# Questions and answers on a minibinder for glutathione reductase

What is the target? It is glutathione reductase from a cyanobacterium, or possibly one domain of it: MSMPVPSRPSGYRLGSGDAPVQIEVFIDLECPFSKKAWPTVLAVANHYESESVAITAHPIVLCDHRQSWDLTKAVVAIAGDDPQRAWQFMSHLYQHQPNYVQDAFDHKTRQDLWRLVSELAAKFDPAWETSDLAQQISDEEGSVASRAKASVRYAISRGVWSTPTIFINGSPVPELESSSTISDWQAVIDPML

What is the starting binder? It is a 63-residue minibinder: GEERRKIEEVIEFLEEVERKGEINAYQRHLLDSARRTNKKDNFDSERDKKTLRQVNLFLFLFN

The two are predicted to dock like this:
């Protein structure tokens, strides 16, 4: 049992790879605490100059979140190599989280989830080919599944066992939690600039 | 059975990581949970079912 070396860096970065402050936020699309944190994470990303602060979002899967794996694959498929598109789609998914949490899916199938995700993708980008998304998500041997697995493996290699989890410049920052305000984030970040 | 075999496979792997001094927080939590569940005669409690889901996810990602 070994961890494969991924073909590309994990996650979706907003901001410059050369920024002196590099933030990583690990989130799960079915996690209510990740959803709660997300508007503040967006506000932080928008507050700082790209050359000063970069934020990488890592969509991962916790074991109790049955729908999260296919949703993560949907983000990978829709984003391609465009991190802004990934963040926009994750925001879109969180706005619809009540539609795909476990309570909503107690009597629904995985095929029902693929249909829902295709509908959400079509609302997000009306030009998107929705039949292509379900095909990409269903293919557990394809590049979408491979990239999504690499994302979850990366989180495990970093010791991430809950969401949201925040690192700044490679160090965990447990004082930043789902309820943290933009002022709480600024208090940590501003002294580093 | 098959569930115990999977738990034991994960324990064996993570104990080697621990022996090397390389175990991280995720792996520590999984190892501790797997060890607790492995001591039981059956895996019917909700905590044990969660451990099995964690074990299955780990094997899915790394096999």
């Amino acid at each position: 049992m070994s961890m494969p070396v991924p073909s590309r860096p994990s996650g979706y970065r907003l901001g410059s790879g050369d920024a002196p402050v590099q933030i990583e936020v690990f989130i799960d699309l079915e996690c209510p605490f990740s959803k709660k944190a997300w508007p503040t994470v967006l506000a932080v990303a928008n507050h700082y100059e790209s050359e000063s602060v970069a934020i990488t979002a890592h969509p991962i899967v916790l074991c109790d979140h049955r729908q999260s794996w296919d949703l993560t694959k949907a983000v990978v498929a829709i984003a391609g190599d465009d991190p802004q598109r990934a963040w926009q789609f994750m925001s879109h998914l969180y706005q619809h989280q009540p539609n795909y949490v476990q309570d909503a899916f107690d009597h629904k199938t995985r095929q029902d989830l693929w249909r829902l995700v295709s509908e959400l993708a079509a609302k997000f980008d009306p030009a998107w080919e929705t039949s292509d998304l379900a095909q990409q998500i269903s293919d557990e041997e394809g590049s979408v599944a491979s990239r999504a697995k690499a994302s979850v493996r990366y989180a495990i290699s970093r010791g991430v066992w809950s969401t949201p989890t925040i690192f700044i410049n490679g160090s965990p920052v447990p004082e930043l939690e789902s309820s943290s305000t933009i002022s709480d984030w600024q208090a940590v970040i501003d002294p580093m600039l | 059975g098959e569930e115990r075999r999977k738990i034991e496979e994960v324990i064996e792997f993570l104990e080697e990581v621990e022996r090397k001094g390389e175990i991280n927080a995720y792996q520590r939590h999984l190892l501790d949970s797997a060890r607790r569940t492995n001591k039981k005669d059956n895996f019917d409690s909700e905590r044990d079912k969660k451990t099995l889901r964690q074990v299955n996810l780990f094997l899915f990602l790394f096999n």

Where does the binder sit? It covers a patch of the target made of helix residues W69, K149, V152, R153, I156, S157 and R158, along with loop residues M1 to M3, V61 to D64, E140 and G159 to W161. At the start, the binder's third helix supplies most of the contacts. Its K50 and R53 form salt bridges with the target's D64, and F58, F60, L61 and F62 form a greasy stretch near the helix's end. N24, in a loop, and Y26 and H29, in the second helix, reach the I156 to W161 region.

How are effects judged? Nothing here is measured in a lab: the structures are computed, and each effect is called from a structure prediction model's own confidence in the interface. Each trial changes the best design so far, called the template.

## 1. F60L

I'm worried F60L, near the end of the binder's third helix, might wreck binding. Should I be?

Yes, binding is predicted to worsen by a large margin, and the template stays as it was. F60 lies against the target's W69 and K149. With L60 the model settles on no reliable placement, so no new contacts can be read. Leucine lacks the aromatic ring that F60 offers W69, which may be part of the loss.

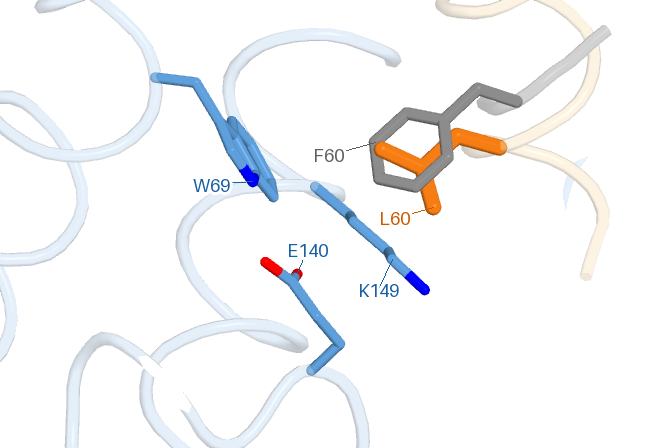
F60L, with the old side chain in gray, the new one in orange and the target's W69, E140 and K149 in blue. Each close-up shows one of several predicted models, with close polar atoms joined by dashes; a bond that most other predictions lack is treated as absent in the text.

## 2. E9I

Does the E9I variant, altered in the binder's first helix, bind the target less well than the template?

No, just about as well, by prediction, and the template is kept. E9 only grazes the target's M1, and I9 has no lasting contact with the target at all. A residue at the fringe probably has little to lose, whether charged or greasy.

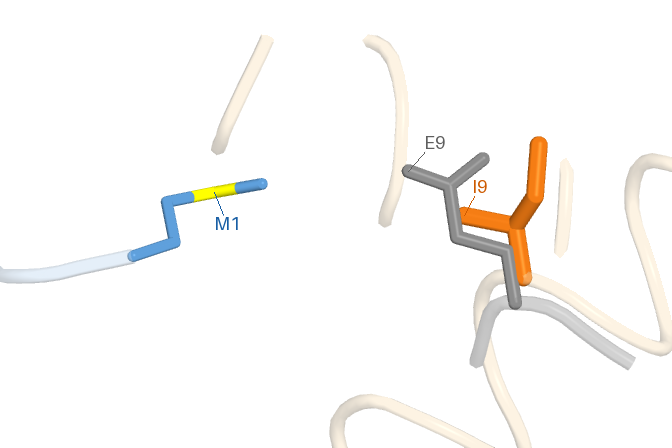
E9I beside the target's M1.

## 3. H29R

True or false: the H29R variant, changed in the binder's second helix, binds the target less tightly than the template does.

False; it is predicted to bind more tightly, and R29 joins the template. Both H29 and R29 lie against the target's W161, so the partner is unchanged. What differs is the side chain: arginine is longer and reliably positive, and a positive charge often sits well against an aromatic ring. That is a likely reason, not a proven one.

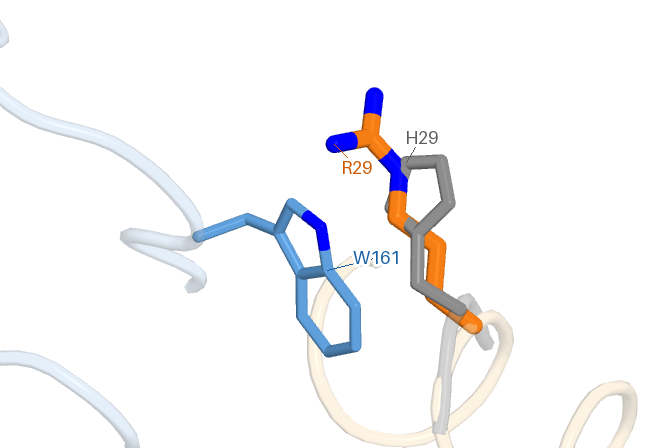
H29R beside the target's W161.

## 4. L61Y

Could you give me your best estimate of whether L61Y, in the third helix, strengthens, weakens or preserves binding to the target?

Weakens, by this computed estimate, so L61 stays. L61 rests on the target's K149 and V152, and its backbone hydrogen-bonds to R153. Y61 keeps all of that and adds W69, yet the prediction still drops. Elsewhere, R53 loses its contact with the target's C63. Tyrosine's extra bulk may fit poorly here; more contacts do not guarantee a better interface.

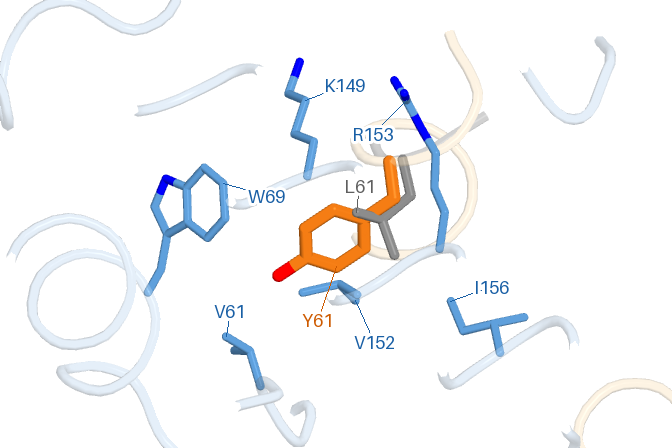
L61Y among the target's V61, W69, K149, V152, R153 and I156.

## 5. N24Q

What happens to affinity for the target when N24Q is introduced into the binder's loop?

Affinity is predicted to fall sharply, and N24 remains in the template. The N24 side chain hydrogen-bonds to the target's backbone at I156 and S157. Q24 carries the same amide group on a longer chain, but the model finds no dependable placement for the variant. The added length probably spoils a close fit.

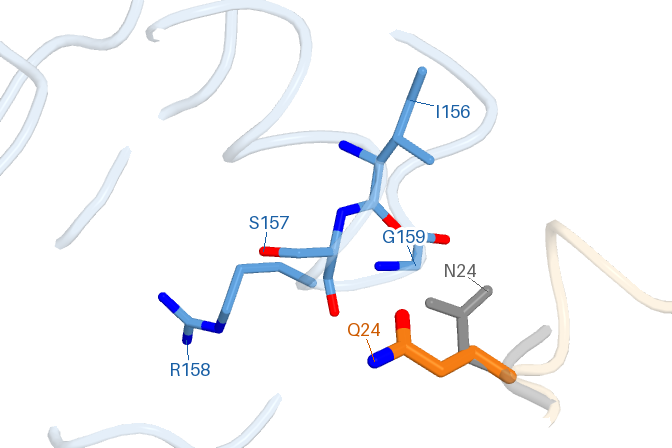
N24Q, with the variant laid onto the earlier design's pose, near the target's I156, S157, R158 and G159.

## 6. R29K

I'm worried R29K, at the position changed in trial 3, might wreck binding. Should I be?

No, it is predicted to leave binding about where it was, and the template keeps R29. Both side chains lie against the target's W161. Lysine is also long and positively charged, which plausibly explains why the exchange costs so little.

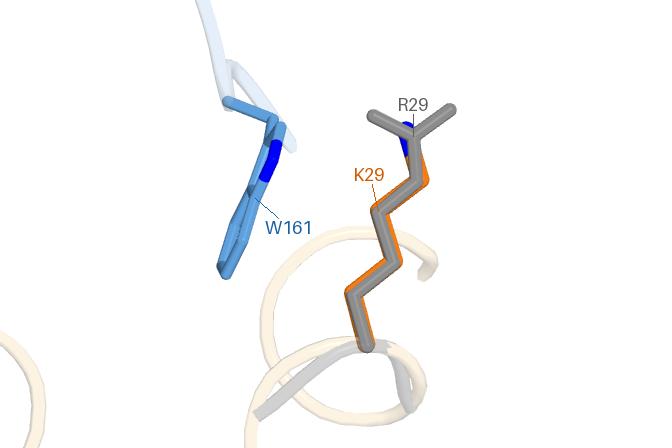
R29K beside the target's W161.

## 7. L30Y and L59A

Does the variant carrying both L30Y, in the second helix, and L59A, in the third, bind the target less well than the template?

Yes, far less well, by prediction, and neither replacement is kept. L30 has only a marginal contact with the target's W161, while L59 rests on M1. The model gives the variant no trustworthy placement. Alanine's small side chain may leave M1 poorly covered, but the two replacements come together, so the blame cannot be divided.

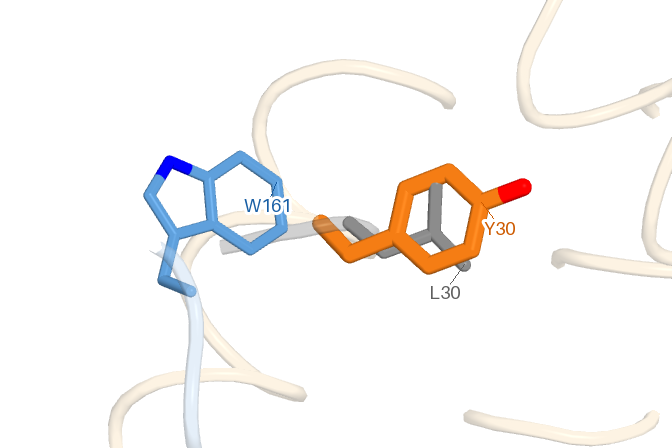
L30Y, with the variant laid onto the earlier design's pose, near the target's W161.

## 8. E22R

True or false: the E22R variant, changed in the binder's loop, binds the target less tightly than the template does.

False; tighter binding is predicted, and R22 joins the template. Neither E22 nor R22 holds any steady contact with the target. Elsewhere, E9 now rests on the target's M1 and F62 reaches P4, but nothing shows how a reversed charge at position 22 would bring that about. The contacts leave this gain unexplained.

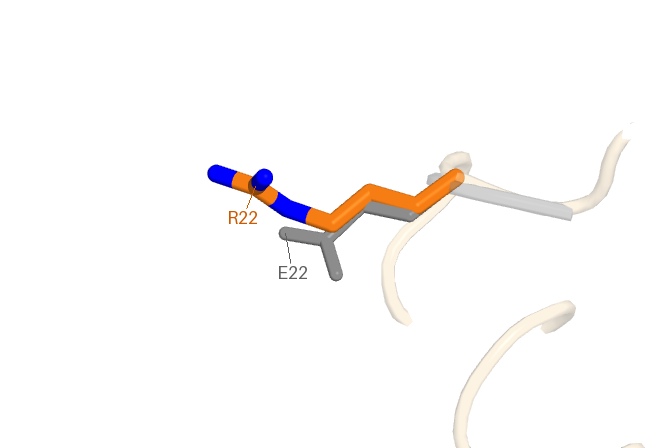
E22R, with no target residue close enough to be drawn.

## 9. N24Q and F58Y

Could you give me your best estimate of whether N24Q and F58Y together strengthen, weaken or preserve binding to the target?

Weaken, by this computed estimate, so the template is unchanged. Q24 loses the hydrogen bonds to the target's I156 and S157 backbone and merely brushes S157. Y58 still covers M1, as F58 does, while Y26 loses G159. Trial 5 tests N24Q alone, on an earlier template, and also sees a fall, so position 24 is the likelier culprit.

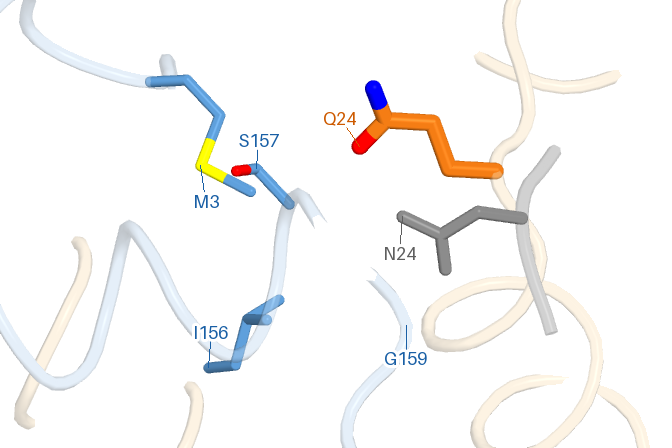
N24Q near the target's M3, I156, S157 and G159.

## 10. A25H and F58Y

What happens to affinity for the target when A25H, in the second helix, and F58Y, in the third, are introduced into the binder?

Affinity is predicted to hold roughly steady, and the template stays as it was. A25 lightly meets the target's G159; H25 does the same and also grazes W161. Y58 keeps M1 and adds I156. Tyrosine retains phenylalanine's aromatic ring, which may be why it is tolerated, though an effect of one replacement could hide an opposite effect of the other.

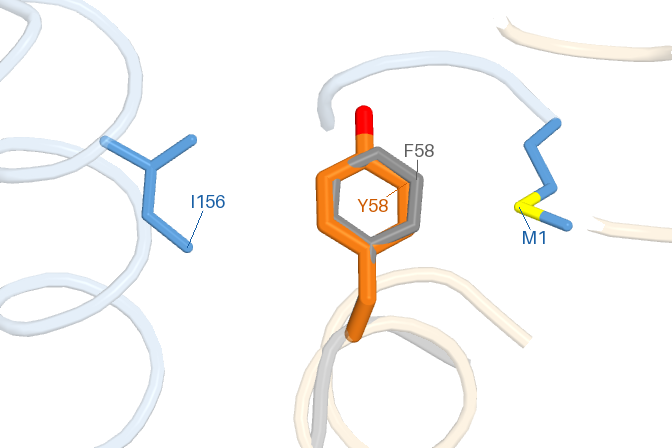
F58Y beside the target's M1 and I156.

## 11. L61Q

I'm worried L61Q, at the position tested in trial 4, might wreck binding. Should I be?

Yes, a large loss of binding is predicted, and L61 stays. L61 covers the target's K149 and V152, while its backbone bonds to R153. For Q61 the model offers no pose worth trusting. Glutamine is about leucine's size but polar, so the loss of a greasy surface against V152 is the probable problem.

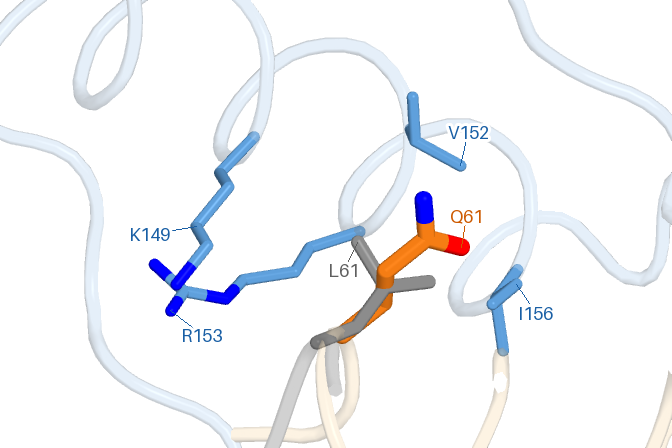
L61Q, with the variant laid onto the earlier design's pose, near the target's K149, V152, R153 and I156.

## 12. N24F and L61A

Does the variant with both N24F and L61A bind the target less well than the template?

Yes, far less well, by prediction, and both are dropped. F24 cannot make N24's side-chain hydrogen bonds and finds no steady contact. A61 keeps the backbone bond to the target's R153 but loses K149 and V152, as expected of a smaller side chain. The whole pose shifts, with Y26 giving up G159 and W161. The two replacements' shares cannot be separated.

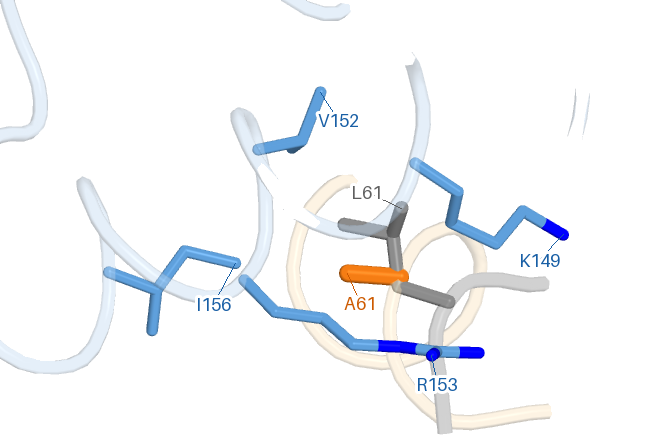
L61A near the target's K149, V152, R153 and I156.

## 13. F62V

True or false: the F62V variant, changed near the binder's last residue, binds the target less tightly than the template does.

True, it is predicted to bind less tightly, and F62 stays. F62 touches the target's M1, M3, P4, R153 and I156; V62 keeps only M1 and M3. Nearby, F58 loses M1 and L61 loses K149. Valine is greasy too, but probably too small to span the site.

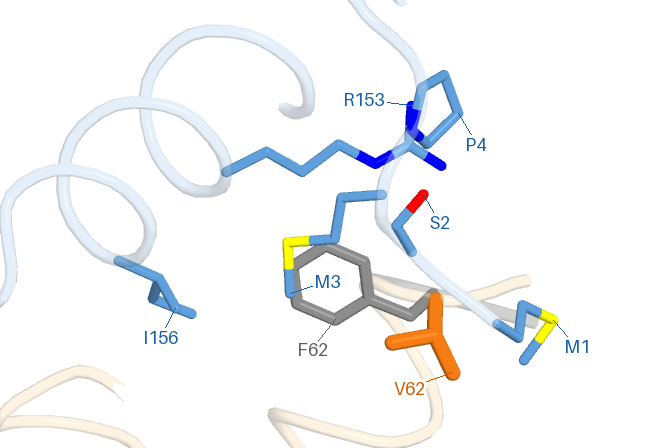
F62V among the target's M1, S2, M3, P4, R153 and I156.

## 14. R29K

Could you give me your best estimate of whether R29K, now tried on the template that carries R22, strengthens, weakens or preserves binding to the target?

Preserves it, more or less, by this computed estimate, and R29 stays. As in trial 6, both side chains lie against the target's W161. The repeat fits the idea that a long, positive side chain is what matters here.

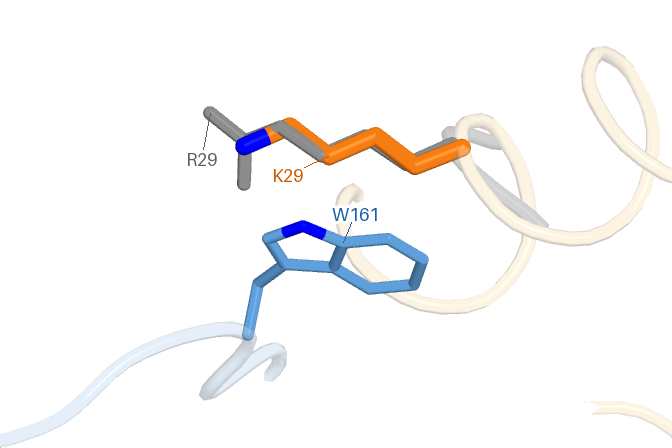
R29K beside the target's W161, on the later template.

## 15. F62R

What happens to affinity for the target when F62R is introduced into the binder?

Affinity is predicted to fall, and F62 is retained. Of the five target residues F62 touches, R62 keeps only M3. E9 and F58 also lose M1, although F58 picks up M3. Arginine is not short, so size is not the issue; its charge probably suits this greasy site badly, with the target's positive R153 close by.

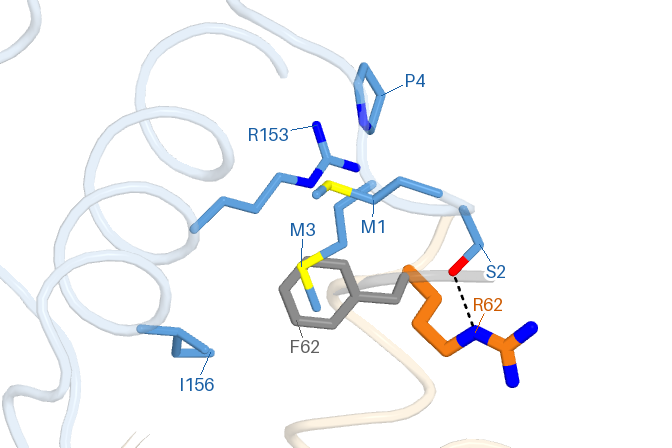
F62R among the target's M1, S2, M3, P4, R153 and I156.

## 16. R29M

I'm worried R29M might wreck binding. Should I be?

Binding is predicted to worsen, yes, so R29 stays. M29 still lies against the target's W161, and N24 even gains contact with G159. Methionine is long but uncharged, so the missing positive charge is the likely reason.

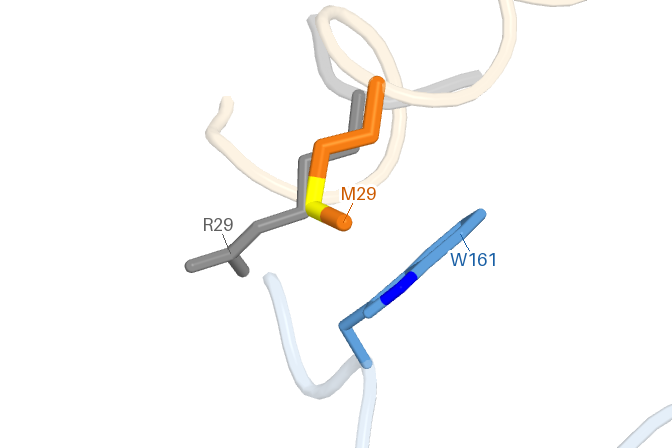
R29M beside the target's W161.

## 17. A25E and Q27L

Does the variant with both A25E and Q27L, in the second helix, bind the target less well than the template?

No, it is predicted to bind better, and both replacements join the template. E25 meets the target's G159 as lightly as A25 does. Q27 has no steady contact, whereas L27 reaches M3, a greasy partner for a greasy side chain. F13 also gains S2, N24 gains G159 and L59 gains M1. L27 has the clearer new contact, but no trial separates the pair.

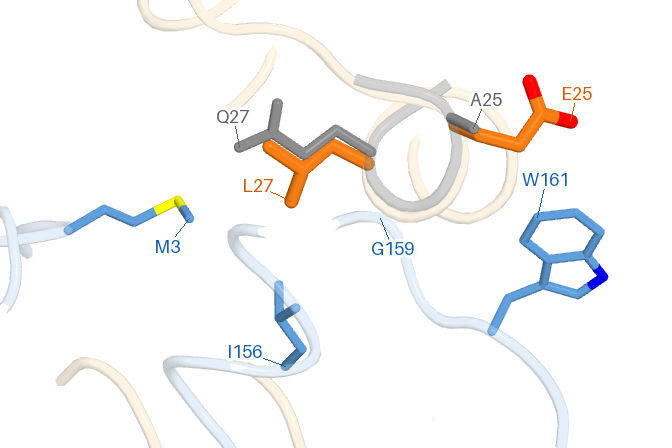
Q27L and A25E near the target's M3, I156, G159 and W161.

## What does the final design look like?

The best design overall is the one from trial 17, predicted to be far better than the start. It carries E22R, A25E, Q27L and H29R: GEERRKIEEVIEFLEEVERKGRINEYLRRLLDSARRTNKKDNFDSERDKKTLRQVNLFLFLFN

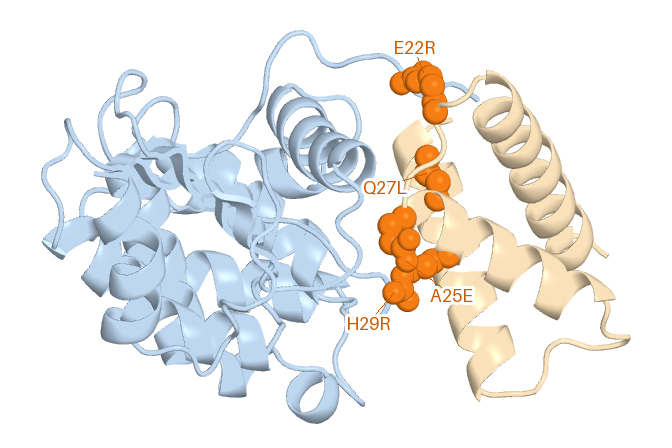
The whole final complex, with the target in pale blue, the binder in pale orange and the side chains that differ from the start as orange spheres.

## What does this target want from a binder?

The predictions favor a greasy end to the third helix. Position 60 wants phenylalanine over leucine against the target's W69 and K149. Position 61 wants leucine: tyrosine and glutamine both do worse, and alanine fails in a pair. Position 62 wants phenylalanine, since valine gives up contacts and arginine brings in a charge. Position 58 seems to accept phenylalanine or tyrosine, though tyrosine is tested only in pairs.

Near the target's I156 and S157, keep asparagine at position 24, where even glutamine is too much change. Against W161, position 29 favors arginine or lysine over histidine or methionine. Leucine at 27 looks promising beside M3, but its gain is shared with glutamate at 25. Arginine at 22 helps for reasons the contacts do not show.

K50 and R53 pair with the target's D64 throughout the final interface, and their charges make sense there, but no trial tests them. Above all, avoid trimming or adding polarity to the greasy contacts, and do not judge a replacement by its number of contacts alone.